Researcher: The target is the Oscillospiraceae RNA polymerase sigma factor sigV: MSLDFTASVRRAQAGDAGAFAELYSLVYKDLYRIALLNLNNQHDASDVVSDTVLEAYTSISKLRDEKAFKAWIIKILTVKIKNKRKEYKEINNFREDVDDLSDAEEAAVSKEIDFGSIEVMEGFKQLSEEERMVLSLSVVSGYKSEEIARMFGTNANTVRSKVARAKARLKQLLT

The starting minibinder is: MTDREIARRLREIGEERGGLTPREILERLKRYTIAFARENGESEEMIEQIEDIFDLLIEKVDRAE

Predicted complex (target, then binder):
């Protein structure tokens, strides 16, 4: 039995909760991994993923290109991540980093994300917000720089340079 | 998005789907998603993460009522 991604999107657009759950089951790892790498806080990562799920479920009837489901839901996630960061600034009155995961939480997350070490997660925390975003999309979801550029409405060469710079910086931090 | 806005959106969908409450919708989504994840052989750690995500949504809906 083959899964027709387009057919599942059409059923979900018609309100089939099972079809939506099937679609979500194909992407939830990517959503959580991207959120965690960008926010470095397990509770906040779960919070933005939950908001993403709700937005996607209530808005999937508006998705015009059924083939674009994954890019579409990831785009929603990136907006929720930005909004979460804005909330931190407003709540804390000062720009502060979000509280870091404990060592035990970092070990568990590293196994889930399959980055291979706590050192990689620690290096990710030293990247800028933009570097974390483009790198997480590249390494977690396998998006090419052209796809990331289309997602954000920007130049592919610019994204390519940012991904390469973020990778080089991460590699430097690991040596 | 506020907890009340979340509940309102789900209530509108539930009215179109036979009068389901927001909580009932989320419980269905939770059950279906976990079933697919188990069928795919996902770890218990991943199942717990999925549960946490839906439990956060359910808490938001319960708080709005």
């Amino acid at each position: 039995m083959s899964l027709d991604f387009t057919a599942s999107v059409r059923r979900a657009q018609a309100g089939d909760a099972g079809a939506f759950a099937e679609l979500y089951s194909l992407v939830y790892k990517d959503l959580y991994r991207i959120a965690l790498l960008n926010l470095n806080n397990q509770h906040d990562a779960s919070d933005v993923v939950s908001d993403t799920v709700l937005e996607a479920y209530t808005s999937i009837s508006k998705l015009r290109d059924e083939k674009a489901f994954k890019a579409w839901i990831i785009k929603i996630l990136t907006v929720k991540i930005k909004n979460k960061r804005k909330e931190y600034k407003e709540i804390n009155n000062f720009r502060e980093d979000v509280d870091d995961l404990s060592d035990a939480e970092e070990a568990a997350v590293s196994k889930e994300i399959d980055f291979g070490s706590i050192e990689v997660m620690e290096g990710f925390k030293q990247l800028s917000e933009e570097e974390r975003m483009v790198l997480s999309l590249s390494v977690v979801s396998g998006y090419k720089s052209e796809e990331i550029a289309r997602m954000f409405g920007t130049n592919a060469n610019t994204v390519r340079s940012k991904v390469a710079r973020a990778k080089a910086r991460l590699k430097q931090l690991l040596t | 998005m506020t907890d009340r806005e979340i509940a309102r959106r789900l209530r509108e969908i539930g009215e179109e789907r036979g009068g389901l409450t927001p909580r009932e919708i989320l419980e269905r989504l939770k059950r279906y998603t976990i079933a697919f994840a188990r069928e795919n052989g996902e770890s218990e750690e991943m199942i717990e993460q999925i549960e946490d995500i839906f439990d956060l949504l359910i808490e938001k809906v319960d708080r709005a009522e």

Where does it sit?

Modeller: Its three helices cover a mostly helical target surface, with Tyr24, Tyr28, Leu54 and Tyr57 in the middle and Lys29, Asp47, Asp51 and Glu55 around the edge. All structures and outcomes here are computed, and none is measured.

Researcher: Take I6V, Y32R and E42H. Binder Ile6 touches target Leu54, binder Tyr32 covers target Ala17 and Gly18, and binder Glu42 pairs with target Lys29.

Modeller: The calculation disfavors them. Val6 keeps its contact, but Arg32 loses Ala17, and His42 trades the salt bridge for a hydrogen bond to target Tyr28. Either loss could matter.

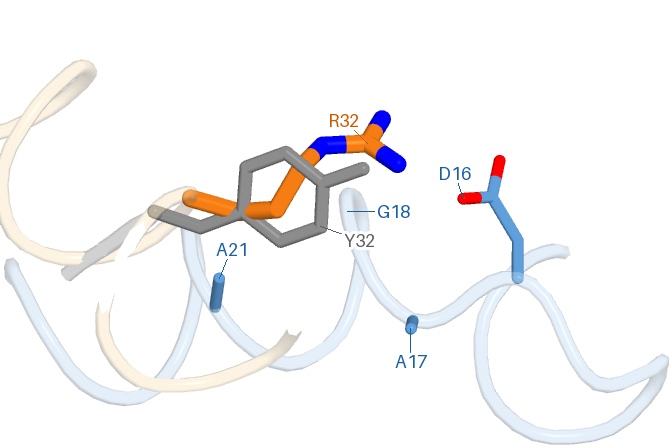
Y32R near target Ala17 and Gly18, with the old side chain gray, the new orange and target residues blue. Here and below, any dashes link polar atoms that lie close in one sampled model; the text follows the consensus of the predictions, so the two can differ.

Researcher: What about R9L, M46R and I53Y? Arg9 bonds to target Glu55 and Thr58, Met46 meets Tyr28 and Lys29, and Ile53 rests on Ser46, Val49 and Ser50.

Modeller: They are expected to reduce affinity sharply, and no reliable placement emerges. Arg46 may repel Lys29, and Tyr53 may be too bulky.

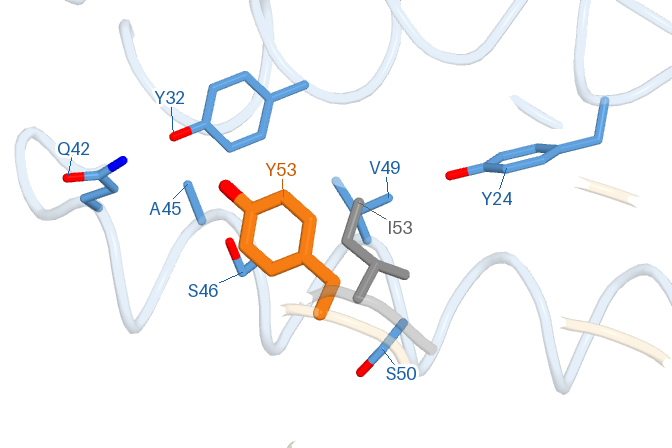
I53Y near target Ser46, Val49 and Ser50.

Researcher: And M1F, A37K and K60V? Met1 touches target Leu54, Ala37 has no lasting partner, and Lys60 bridges target Asp47 and Asp51.

Modeller: Strongly disfavored by the calculation, with the docking uncertain. Valine cannot pair with those aspartates, which may contribute.

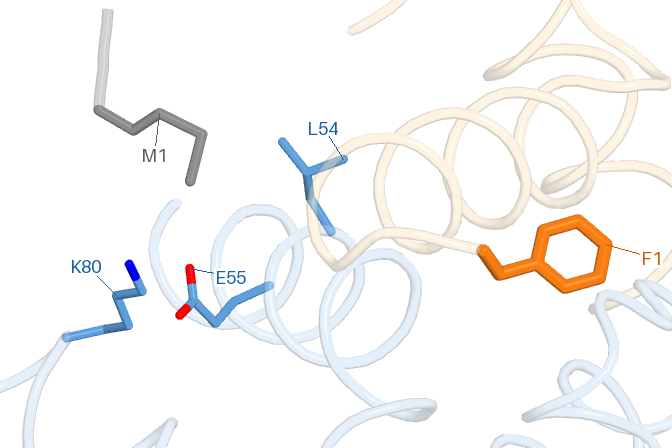
M1F near target Leu54, Glu55 and Lys80.

Researcher: Consider N40L, M46E, D52H and D62E. Asn40 grazes target Ser25, Met46 lies against Tyr28 and Lys29, and neither aspartate holds a contact.

Modeller: These are expected to enhance affinity, giving the best design so far. Leu40 meets target Ser25 and Leu26, and Glu46 forms a salt bridge with Lys29. His52 only brushes target Ser46, and Glu62 stays unengaged. Nonpolar cover and charge pairing plausibly help.

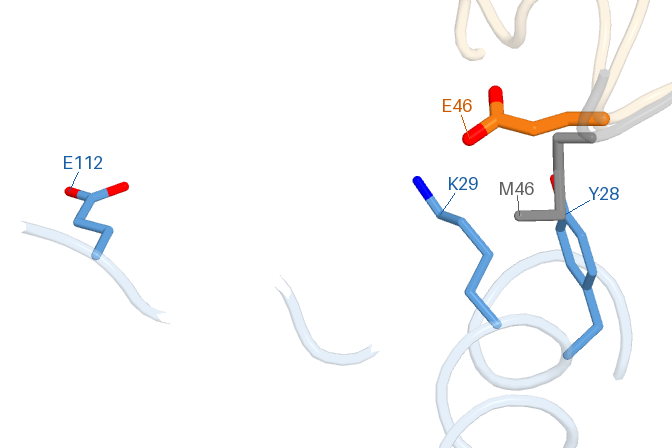
M46E near target Tyr28 and Lys29.

Researcher: From there, L26F, Y32M, E42Q and E46N? Binder Leu26 skims target Leu54, binder Tyr32 covers Ala17 and Gly18, and both glutamates pair with Lys29, Glu42 also touching Tyr28.

Modeller: The calculation heavily disfavors this design and cannot place it reliably. Neutralizing both partners of Lys29 is a likely cause.

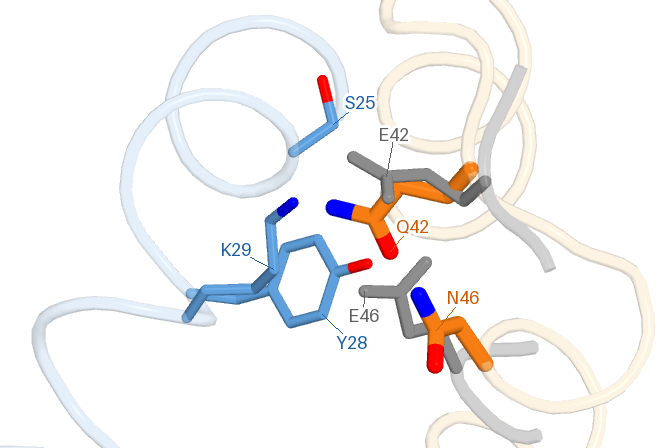
E42Q and E46N near target Tyr28 and Lys29.

Researcher: How about L10M, R17T, A37H and E46R? Leu10 contacts target Tyr57 and Thr58, Arg17 bonds to the Ala14 and Gly15 backbone, Ala37 grazes Ser25, and Glu46 pairs with Lys29.

Modeller: Affinity is expected to be greatly reduced, with no dependable complex. Arg46 may turn attraction into repulsion.

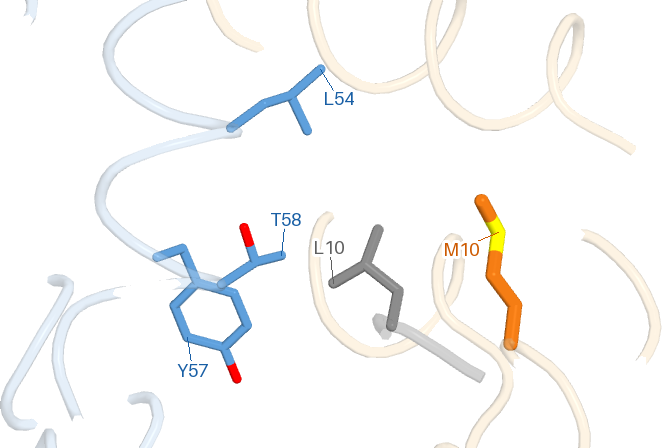
L10M near target Leu54, Tyr57 and Thr58.

Researcher: Then R17W, E46D and I53T? The old residues hold, respectively, target Ala14 and Gly15, Lys29, and the patch around Val49.

Modeller: Strongly disfavored by the calculation; the binding geometry is unresolved. Asp46 keeps its charge, so suspicion falls more on bulky Trp17 or the smaller, more polar Thr53.

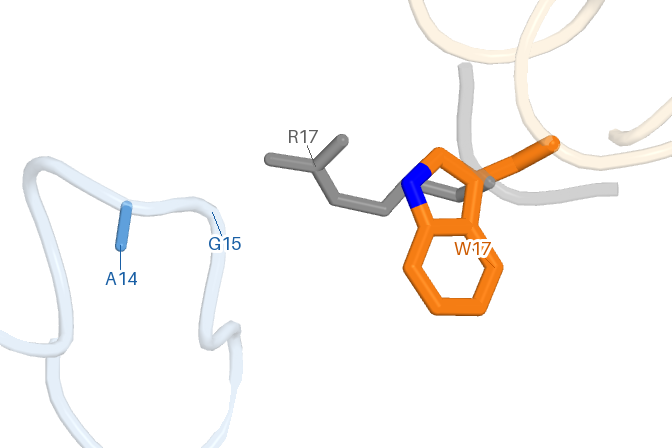
R17W near target Ala14 and Gly15.

Researcher: What of I25R and F36L? Ile25 leans on target Tyr57, and Phe36 on Ala21 and Glu22.

Modeller: The pair is expected to reduce affinity substantially, and its placement is doubtful. Arg25 may bring charge into a nonpolar contact.

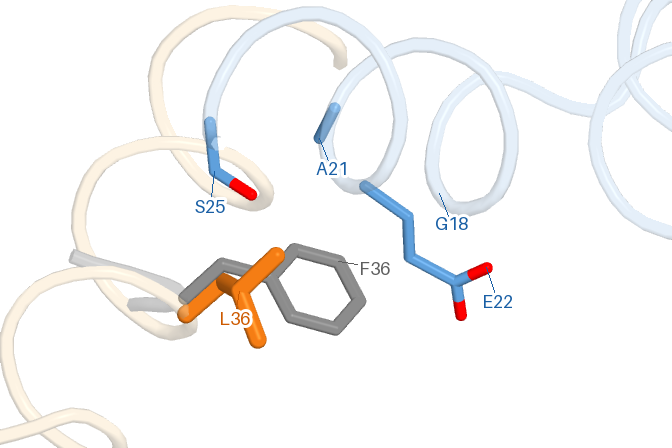
F36L near target Ala21, Glu22 and Ser25.

Researcher: Take R17Q, I25T, F54L and L57Q. Arg17 holds target Ala14 and Gly15, Ile25 meets Tyr57, Phe54 meets Tyr24, and Leu57 covers Ser50, Val53 and Leu54.

Modeller: The calculation disfavors them by a wide margin. Gln17 hardly reaches Gly15, Thr25 retains Tyr57, and binder Leu54 loses Tyr24. Gln57 keeps its neighbors and bonds to the Ser50 backbone, while Lys60 loses its Ser50 bond. A thinner, more polar core may be responsible.

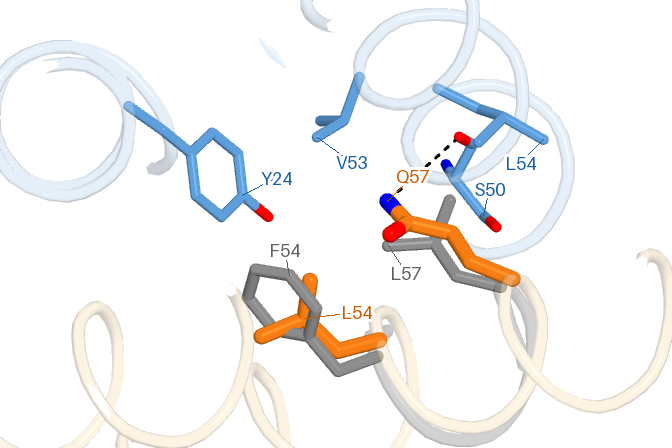
L57Q and F54L near target Tyr24, Ser50, Val53 and Leu54.

Researcher: And I6Y with Y32M? Ile6 touches target Leu54, and binder Tyr32 covers Ala17 and Gly18.

Modeller: The calculation favors this, and it becomes the best design so far. Tyr6 spans target Leu54 and Glu55 and hydrogen-bonds to Glu55 and Lys80, while Met32 preserves the old contacts. Binder Arg9 also gains a salt bridge to Glu55. A ring with a polar tip probably suits this mixed edge.

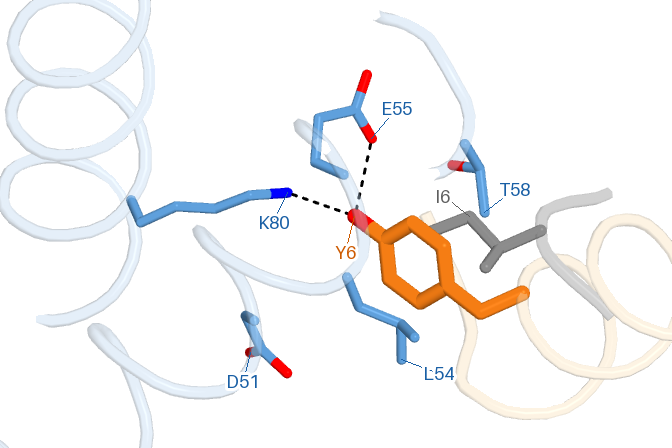
I6Y near target Leu54, Glu55 and Lys80.

Researcher: On that background, L10F, E42M and E46D? Leu10 touches target Leu54, Tyr57 and Thr58. Both glutamates pair with Lys29, and Glu42 also bonds to Tyr28.

Modeller: Expected affinity is much reduced, and no trustworthy arrangement appears. Phe10 may crowd its neighbors, and Met42 cannot form a salt bridge.

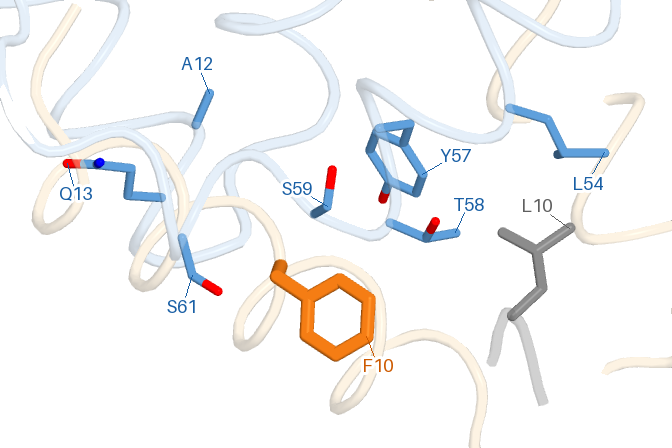
L10F near target Leu54, Tyr57 and Thr58.

Researcher: What about A37K, E46L, Q49N and I53L? Ala37 brushes target Ser25, Glu46 pairs with Lys29, Gln49 meets Tyr28 and Tyr32, and Ile53 covers the Val49 patch.

Modeller: The calculation strongly disfavors the set, leaving its position uncertain. Lost charge at 46 or altered branching at 53 could contribute.

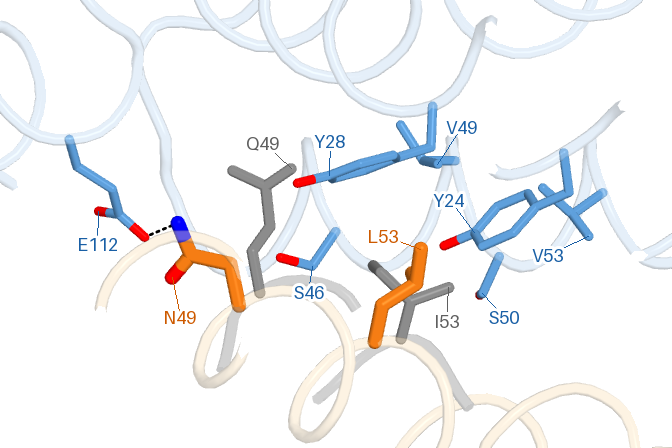
I53L and Q49N near target Tyr28, Ser46, Val49 and Ser50.

Researcher: Consider L56M, L57A and E59R. Leu56 touches target Ser46, Leu57 covers Ser50, Val53 and Leu54, and Glu59 has no regular partner.

Modeller: This is expected to enhance affinity, so it is now the best design so far. Met56 extends to target Asp47 and Ser50, Ala57 keeps only Leu54, and Arg59 stays free. Binder Leu26 and Phe54 gain target Leu54 and Val53 respectively, though Arg9 loses its bonds and Leu10 loses Leu54. Alanine may let the surrounding residues settle closer.

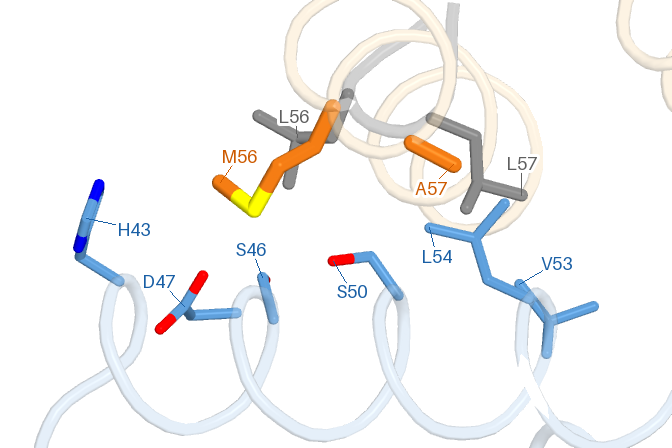
L56M and L57A near target Ser46, Asp47, Ser50 and Leu54.

Researcher: Then Q49W and I53Y? Gln49 lies against target Tyr28 and Tyr32, and Ile53 against Ser46, Val49 and Ser50.

Modeller: Heavily disfavored by the calculation. The binder docks differently, with Trp49 bonding to target His43 and Asp47, and Tyr53 over Asp47, Ser50 and Asp51. The rings probably overfill the original site.

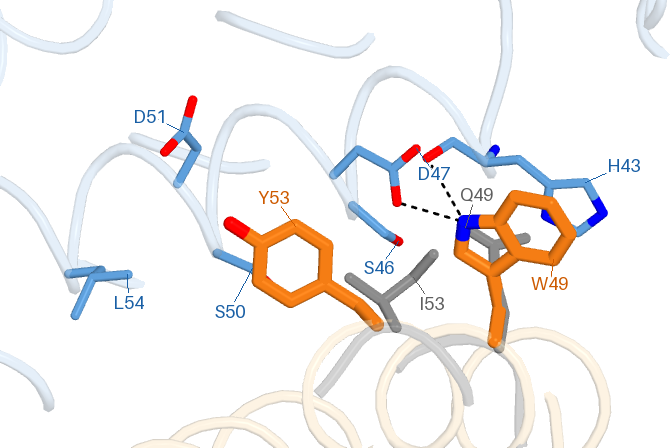
I53Y and Q49W near target His43, Asp47, Ser50 and Asp51.

Researcher: And M1T with K60V? Met1 grazes target Glu55 and Lys80, while Lys60 bonds to Asp47, Ser50 and Asp51.

Modeller: They are expected to reduce affinity greatly, with no credible docking. Losing the lysine's polar network seems the likelier cause.

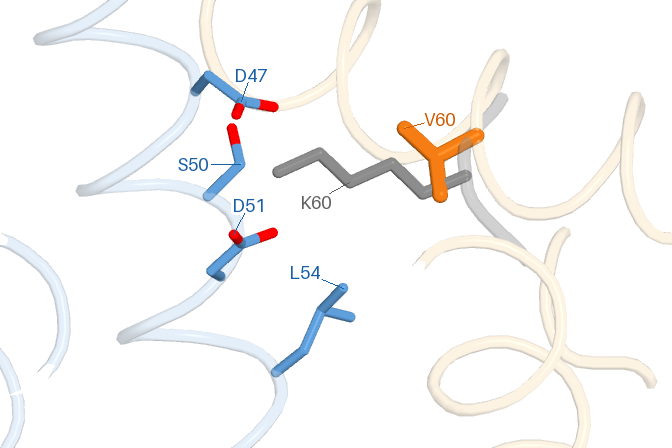
K60V near target Asp47, Ser50 and Asp51.

Researcher: How about L10R, H52N, I53L and F54L? Leu10 meets target Tyr57 and Thr58, His52 skims Ser46, Ile53 covers the Val49 patch, and Phe54 touches Tyr24 and Val53.

Modeller: The calculation strongly disfavors them and finds no reliable fit. Charge at 10 and reshaped core side chains are plausible reasons.

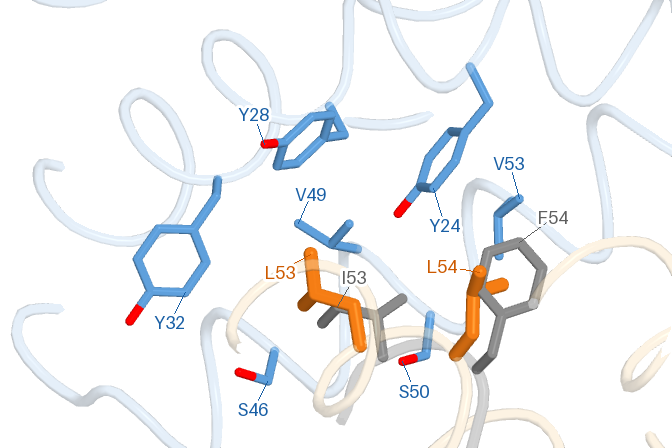
I53L and F54L near target Tyr24, Val49 and Val53.

Researcher: Take F36L and Q49L. Phe36 rests on target Ala21 and Glu22, and Gln49 on Tyr28 and Tyr32.

Modeller: Expected affinity is about unchanged, so neither is kept. Leu36 shifts to Glu22 and Ser25, Leu49 retains both tyrosines, and a few nearby contacts lapse. This tolerance points toward I25R as the trouble in the earlier pair.

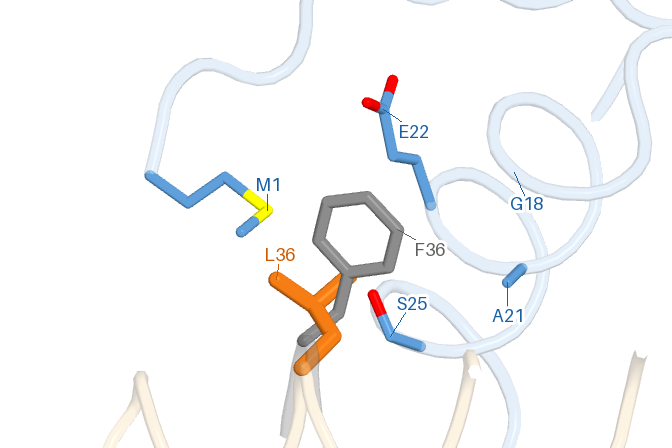
F36L near target Ala21, Glu22 and Ser25.

Researcher: What of R17Q, E46D and Q49L? Arg17 bonds to the target Gly15 backbone, Glu46 touches Tyr28 and pairs with Lys29, and Gln49 meets Tyr28 and Tyr32.

Modeller: The calculation is essentially indifferent, and the best design so far stands. Gln17 keeps the backbone bond, Asp46 the salt bridge, and Leu49 the tyrosines. Preserving each interaction apparently suffices.

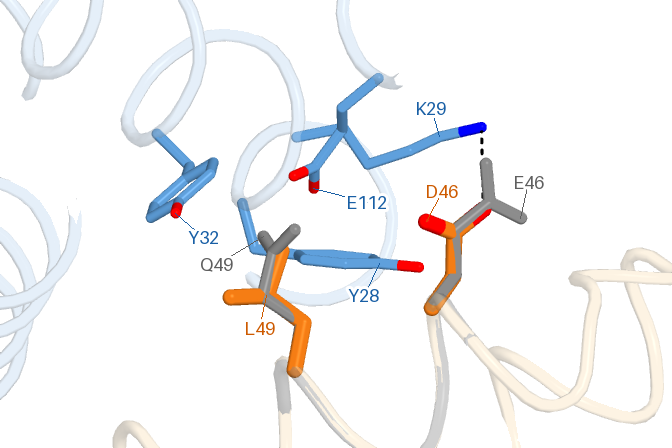
E46D and Q49L near target Tyr28, Lys29 and Tyr32.

Researcher: And Y6W, F36H and M56Q? Tyr6 covers target Leu54 and bonds to Glu55 and Lys80, Phe36 meets Ala21 and Glu22, and Met56 spans Ser46, Asp47 and Ser50.

Modeller: Little change in affinity is expected, and they are not retained. Trp6 keeps the packing without the hydrogen bonds, His36 keeps both partners, and Gln56 loses Asp47. Binder Lys60 sheds hydrogen bonds, but Arg9 regains Glu55 and Thr58, perhaps compensating.

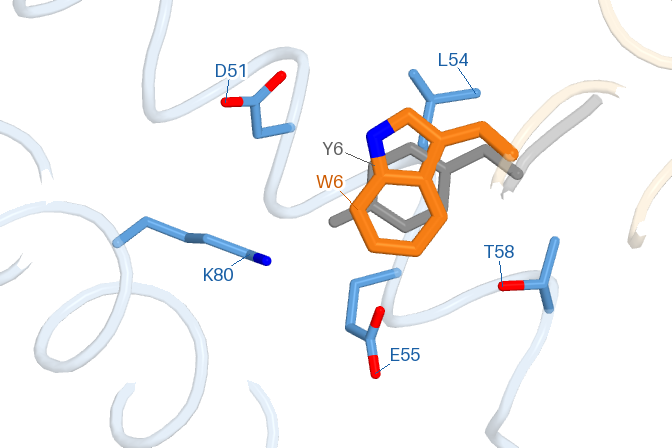
Y6W near target Leu54, Glu55 and Lys80.

Researcher: Which design comes out best overall?

Modeller: The one carrying I6Y, Y32M, N40L, M46E, D52H, L56M, L57A, E59R and D62E. The calculation strongly favors it over the start and models its interface confidently: MTDREYARRLREIGEERGGLTPREILERLKRMTIAFARELGESEEEIEQIEHIFDMAIRKVERAE

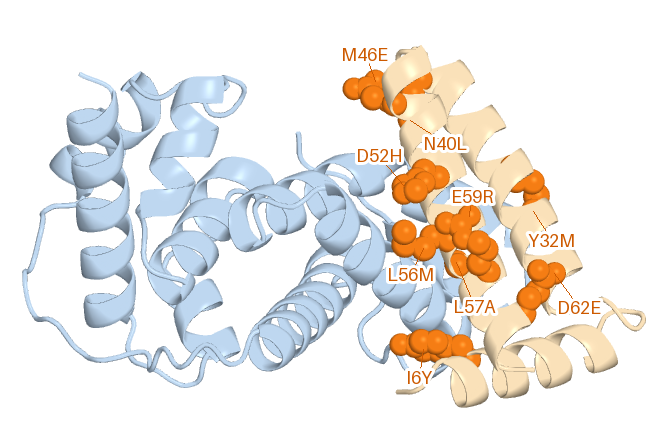
The final complex, with the target pale blue, the binder pale orange and substituted side chains as orange spheres.

Researcher: What does this target want from a binder?

Modeller: Substitutions came in groups, so individual roles are inferred. The predictions favor a closely fitted nonpolar center: binder Leu10 and Ile25 against target Tyr57, Ile53 on the Val49 patch, Phe54 against Tyr24, and room for a small Ala57. Around it they favor acids at binder positions 42 and 46 facing target Lys29, and Lys60 facing target Asp47 and Asp51. An aromatic at 6, leucine at 40 and methionine at 32 and 56 accompany the gains, while 17, 36 and 49 allow some variation. They argue against putting charge into the center, enlarging or reshaping Ile53, shrinking Phe54, and removing the charge pairs at 42, 46 and 60.